# Reading a minibinder interface on a cyanobacterial YdcF protein

The starting design was a 79-residue minibinder that laid a β-sheet and nearby loops against a YdcF family protein from Cyanobacteriota. Every complex here was modeled, so the structures and binding outcomes are predictions rather than measurements.

Target sequence: MGQAPAPRSRCRRRPRPSLPAVSPRSPDPAASPPGRGSRSRRRPPRPARTRWRWLPLAFACGGLLWLSRGWWLPEPPPPQMILVLGGDADREREAARLAREDGLPVVVSGGTNPEYARWLFEQREGVPPSRLRLDYRATDTLTNFTSLADDLRRARIRHALLVTSSDHMQRAMLVGRIVAGSRGIHLTPVAVPCGDRCEPEGRRLVWGDGLRALIWVVSGRDVRHWAEEHLSPWLHRFGLE

Starting binder: MKVDVTIDFKEAPSPDMIELFKEVEDDDGNPVKVLLQAKRNDDGQFVLDAYDMDGRRFKRRRFYRSEDDLVRLKLELED

The predicted pose of the binder on its target:
């Protein structure tokens, strides 16, 4: 059954089969008023272009609301535990006193010698071992929070007292509000006076740790650990540590 | 009260920090247990704080790490 090719090439694509049976109309000349048969007169929705230009503003506004949520959210519950940042025995002594007085459980992160800490909390201040956790995974301010944040969230801690020295508090609260705050944990600072032993912290250290904390929250990586693994031998060789 | 303390840097877990809870002797030869905390500052100098079992503080001392990794210090209670 051969088909002789009629004088019909590719010109049938546009018209519908019903058009040739009804009218010999050209689709375009009469389309001005009925325009409805021409799909080429579709105009792209302007809303997509307009909505796209608002996306950066919506993202920025959402980010600002999220970052400022501690300023306008309701007050947190009463403190549920004491978190002590190590580095000074005075911090642990104050925390042990608070734990005895308030009856709150204590986590010491990066604390002093374990034998001393157990003596201080358990024997001197009478804090039972069930209310004391000594955690030595941390090596710096950031890891004080990153090593514990998920454990505290799983324990449903929403509010902790943060015990550290007054000279360290600014950096500790900046890092802690980023890391613990990302896990829904509010921190109330309890500053331990350092008197003439205060060691001022430079703004570069404070902001650097703040940036490390932000990177950790979004990526799960600690930039300082990366630098130590890849750059430390080079820096040590040149004495730059 | 004064105590004689020897710090061995080979016991330190970090080149920048020392934390030891050890028994030392006072002026009369009596044993006293002390917590020792030393941190290296930016100048390479160690700053030592010490505490006894009663929570009393010793006067702060500063020193440099010796080549044989042993440093001997006499500490005096801060009043």

The binder's second and third strands rested on the target's T112–N113 loop and the helix bearing E115 and Y116. Its fourth strand reached target D88, A89, R93 and R197, and its loops met target D90, W119, R124 and R197. Each mutation below was made in the binder and judged against the current lead, the best design up to that point.

## 1. K33A

With K33A, predicted affinity fell. Binder K33, on the third strand, had formed a salt bridge with target E115, which alanine's methyl group cannot do. The mutant could not be placed reliably, so the lost charge pair was only an inferred cause.

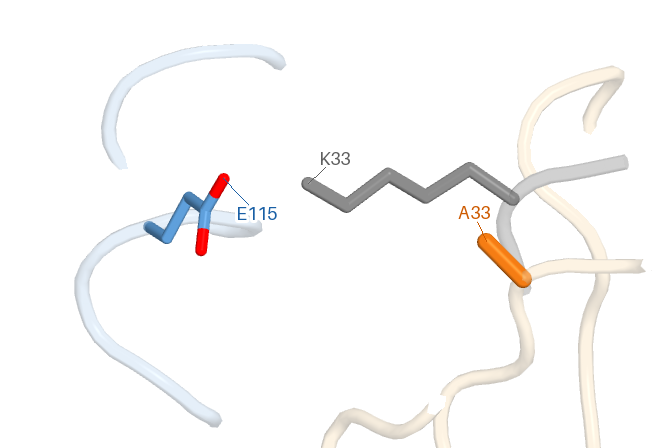
K33A beside target E115, with the old side chain gray, the new one orange and target residues blue. These views use one predicted model apiece and draw its polar contacts as dashes; the text follows the consensus of the predictions, so the two can differ.

## 2. R60K

The R60K mutant was expected to be a far weaker binder. The loop arginine had packed against target R197, despite their like charges, and hydrogen-bonded to its backbone. No dependable complex emerged. Lysine keeps the charge, so arginine's flat guanidinium group may have been what mattered.

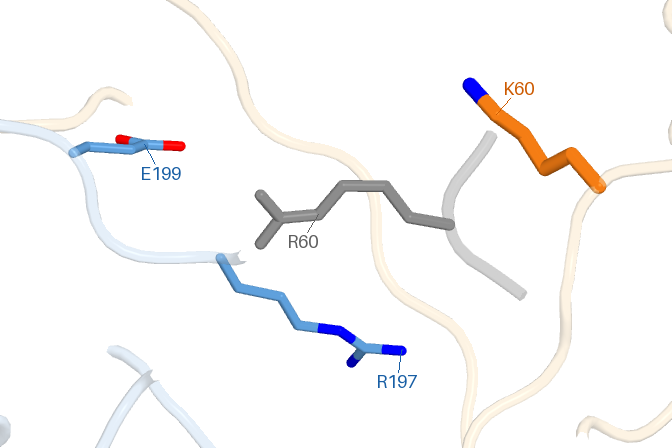
R60K laid onto the earlier design's pose, with target R197 and E199.

## 3. F21L

Predicted affinity barely moved with F21L. On the second strand, phenylalanine had lain against target N113, E115 and Y116. Leucine no longer reached Y116, but binder Y51 and M53 now did, perhaps compensating. The lead kept F21.

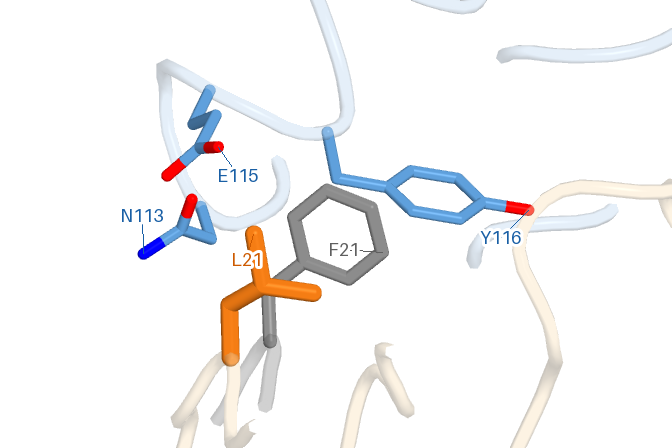
F21L with target N113, E115 and Y116.

## 4. E19V

E19V left predicted affinity about level and was not kept. The second-strand glutamate had rested on target T112; valine touched both T112 and N113, while binder Y51 lost contact with target R93. The negative charge appeared dispensable.

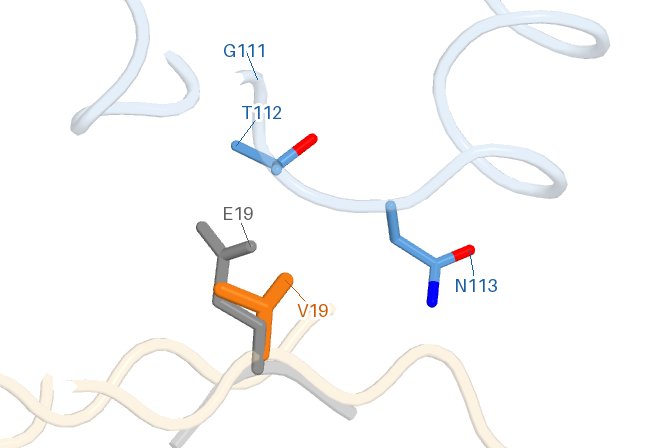
E19V with target G111, T112 and N113.

## 5. F21K

F21K sent predicted affinity sharply down. The ring that had covered target N113, E115 and Y116 became a flexible, charged chain, and the mutant's placement was uncertain. Lysine probably suited this packing site poorly, even with a glutamate nearby.

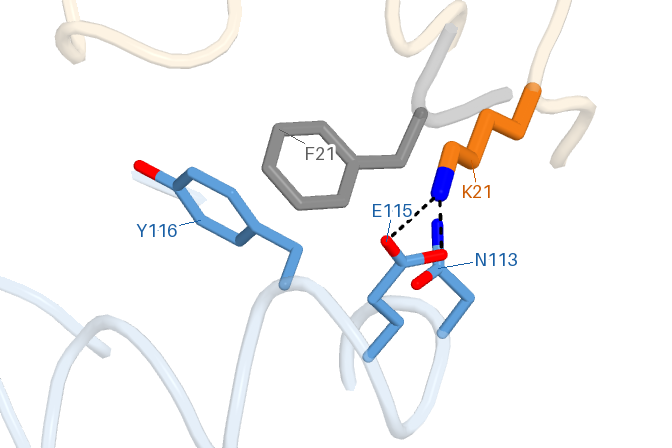
F21K with target N113, E115 and Y116.

## 6. M53L

The M53L mutant was expected to be a stronger binder and became the current lead. Both the old and new loop side chains packed against target W119, so the contacts did not explain the gain. Leucine is less flexible than methionine and may have paid less to settle against the tryptophan.

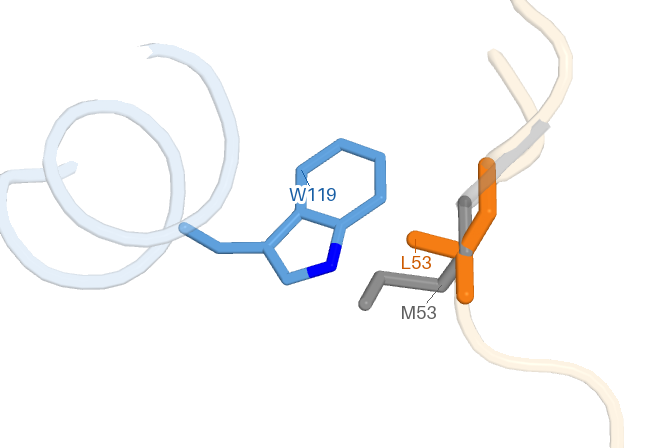
M53L with target W119.

## 7. R60Y

Predicted affinity fell steeply with R60Y. In the current lead, binder R60 still leaned on target R197; with tyrosine, no trustworthy arrangement was found. Neither a flat ring nor, earlier, a positive charge had sufficed, suggesting that the site needed arginine's combination of both.

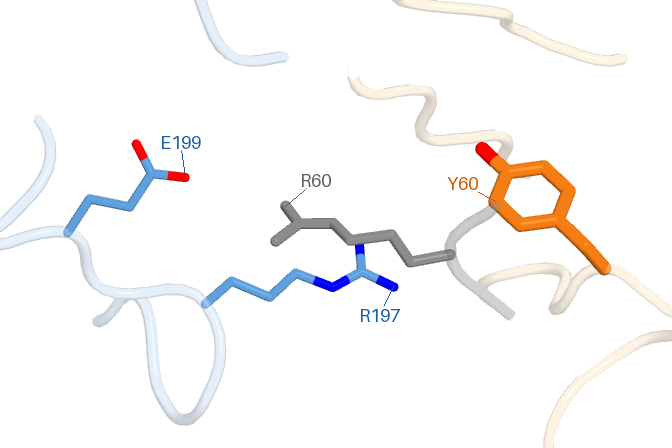
R60Y laid onto the earlier design's pose, with target R197 and E199.

## 8. R57Y

R57Y was expected to make a much weaker binder. In the current lead, this loop arginine formed a salt bridge with target D196 and packed on target R197. Tyrosine kept the packing and traded the bridge for a hydrogen bond to target D90. Its bulky ring may have fitted poorly, though the contacts did not establish why the loss was so large.

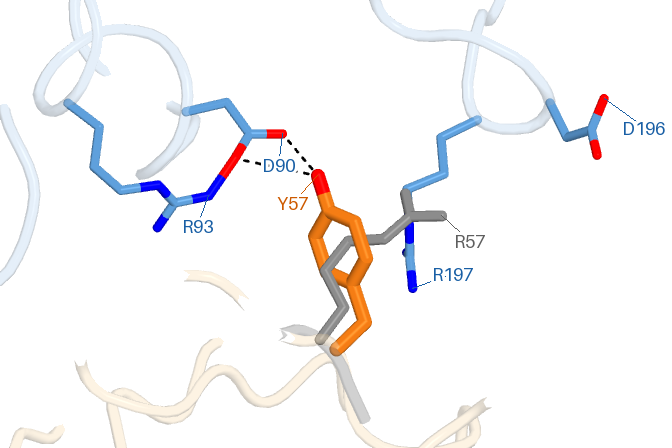
R57Y with target D90, R93, D196 and R197.

## 9. K39R

Predicted affinity held roughly steady with K39R, and the lysine stayed. From the third strand it had hydrogen-bonded to the backbone of target G87, whereas arginine found no lasting partner. New contacts elsewhere, binder L35 with target T112 and the backbone of binder D54 with target R93, may have offset this.

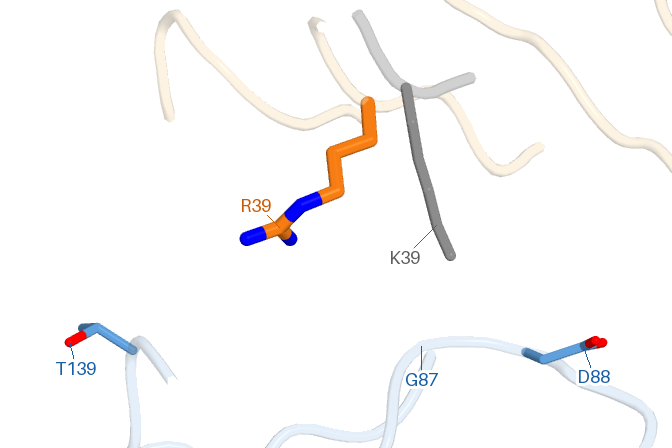
K39R with target G87, D88 and T139.

## 10. F21L

Made again, now alongside L53, F21L caused a large fall in predicted affinity. Binder F21 had been touching target W119 as well as N113, E115 and Y116, and the mutant could not be positioned with confidence. Perhaps M53 had compensated earlier in a way L53 could not. A mutation's effect can depend on its neighbors.

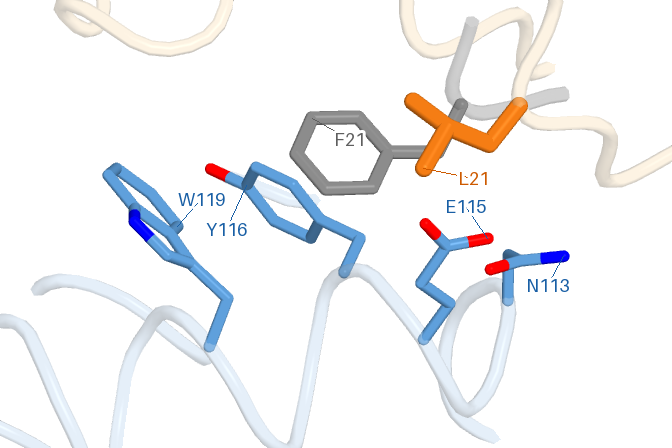
F21L with target N113, E115, Y116 and W119.

## 11. R57H

Predicted affinity rose with R57H, which joined L53 in the current lead. Histidine gave up the salt bridge to target D196 but hydrogen-bonded to target D90 and R197 while still packing on R197. Elsewhere, the backbone of binder D54 bonded to target R93, and binder Q37 lost its bond to the backbone of target A89.

Tyrosine had also reached D90 and removed the positive charge beside R197, so neither feature alone explained the gain. Histidine's smaller ring and its bond to R197 were likelier reasons.

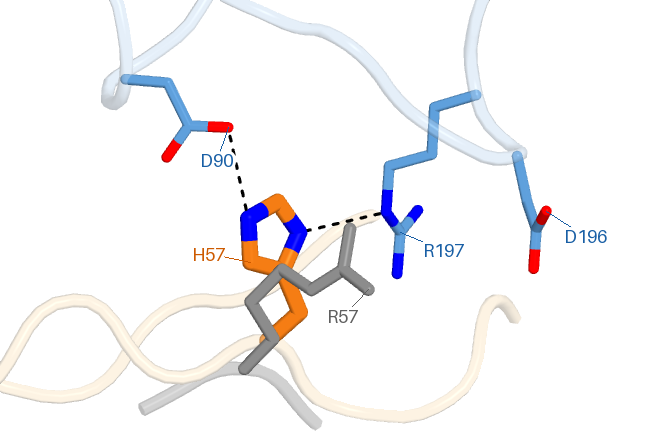
R57H with target D90, D196 and R197.

## 12. E19N

E19N was expected to give a stronger binder and was carried forward. Like glutamate, asparagine packed on target T112 and bonded through its backbone to target N113, but it added a hydrogen bond to the T112 backbone. Binder L35 also gained contact with target A89. Since valine had removed the charge without benefit, the short amide's hydrogen bonding probably helped.

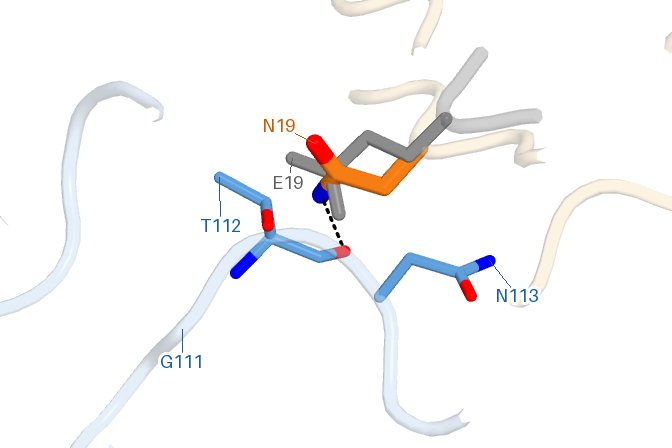
E19N with target G111, T112 and N113.

## 13. K33H

K33H lowered predicted affinity. The salt bridge to target E115 vanished, histidine made no persistent contact, and binder L35 slipped off target A89. Shorter and mostly uncharged, histidine apparently could not stand in for lysine.

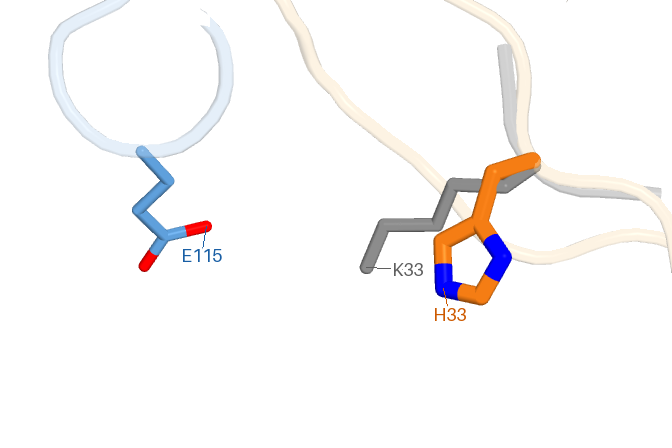
K33H with target E115.

## 14. F58V

The F58V mutant was expected to be a far weaker binder. This loop residue had bonded to target R197 only through its backbone, which valine shares, so the contacts offered no explanation. The modeled complex was unreliable; possibly the ring had supported the loop's shape.

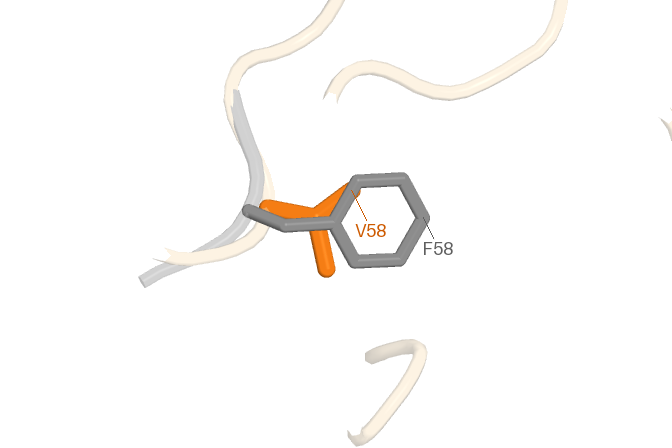
F58V, with no target residue close enough to be drawn.

## 15. L20V

For L20V, predicted affinity was essentially unchanged, and leucine remained. Both side chains only grazed target N113. Neighboring residues on a strand point in opposite directions, so position 20 probably faced away from the surface that binder N19 and F21 engaged.

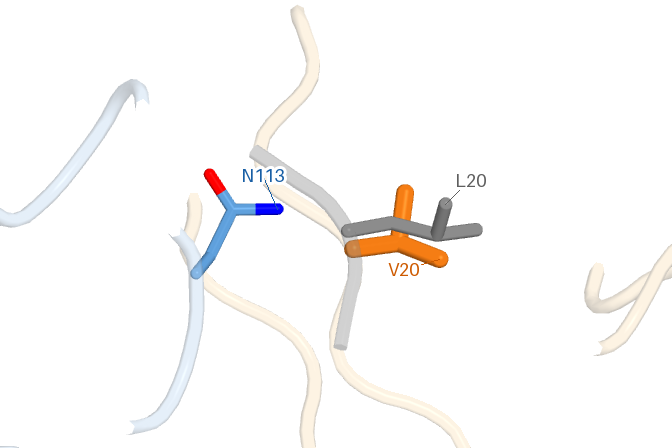
L20V with target N113.

## 16. K33E

Predicted affinity plunged with K33E. Glutamate broke the salt bridge to target E115 and found no stable partner, and binder K39 lost its bond to target G87. New contacts from binder N19, Q37 and L53 did not make up the loss. Repulsion from E115 plausibly explained why reversing the charge cost more than removing it.

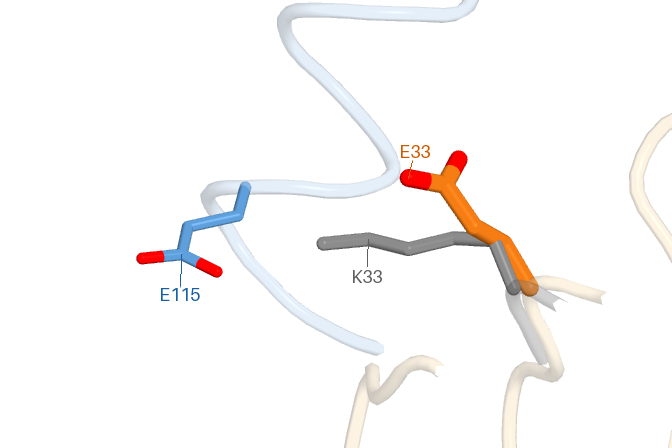
K33E with target E115.

## 17. L53F

L53F was expected to produce a much weaker binder. Leucine had packed on target W119 and made backbone hydrogen bonds to target R93 and R124. Phenylalanine kept W119 and reached target Y116, but those bonds disappeared. Binder F21 also lost target N113 and Y116, and binder N19 lost its backbone bond to N113. The larger ring seemed to crowd F21 out.

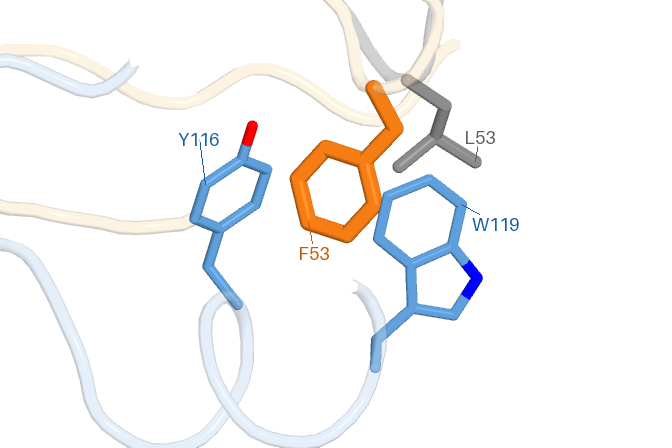
L53F with target Y116 and W119.

## 18. F21G

With F21G, predicted affinity fell. Packing on target N113, E115 and Y116 gave way to a backbone hydrogen bond to N113. Binder N19 shifted its bonding from the backbone of target T112 to that of N113, and binder K33 touched target W119. This rearrangement may have softened the loss, but the contacts did not clearly show why glycine cost less than lysine or the second leucine mutant.

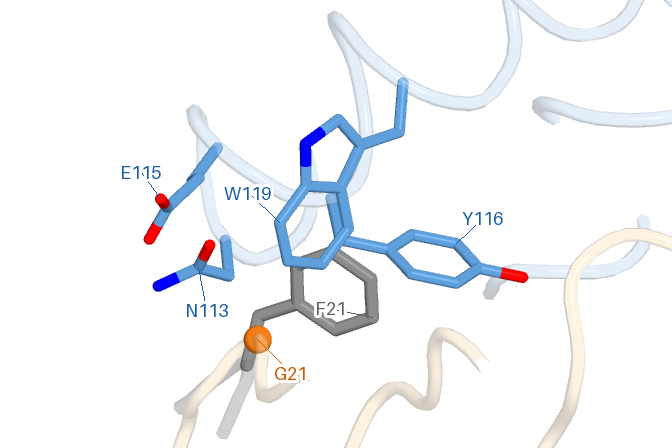
F21G with target N113, E115, Y116 and W119.

## The final design

The best design overall was mutant 12, carrying M53L, R57H and E19N. It was expected to be a far stronger binder than the start, and its interface was modeled with confidence.

Final binder: MKVDVTIDFKEAPSPDMINLFKEVEDDDGNPVKVLLQAKRNDDGQFVLDAYDLDGRHFKRRRFYRSEDDLVRLKLELED

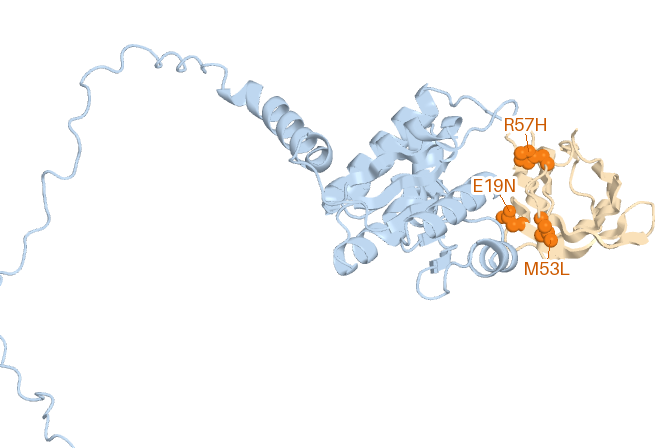
The whole final complex, with the target pale blue, the binder pale orange and side chains that differ from the start as orange spheres.

## What this target wants from a binder

Along the target's T112–W119 stretch, the predictions favored a short amide at binder position 19 for the T112 backbone, phenylalanine at 21 over N113, E115 and Y116, lysine at 33 opposite E115, and leucine at 53 against W119.

Around target R197, they favored histidine at binder position 57, which also bonded to target D90, phenylalanine at 58, and arginine at 60, which finally formed a salt bridge with target E199. Binder D49 and E78 paired with R197, and binder L35, Q37, Y51 and D54 added contacts, but none was mutated to test its importance. Positions 20 and 39 tolerated the conservative swaps tried.

The predictions argued against removing or reversing the charge at 33, placing large aromatic rings at 53 or 57, and replacing F21, F58 or R60, even with residues that look similar.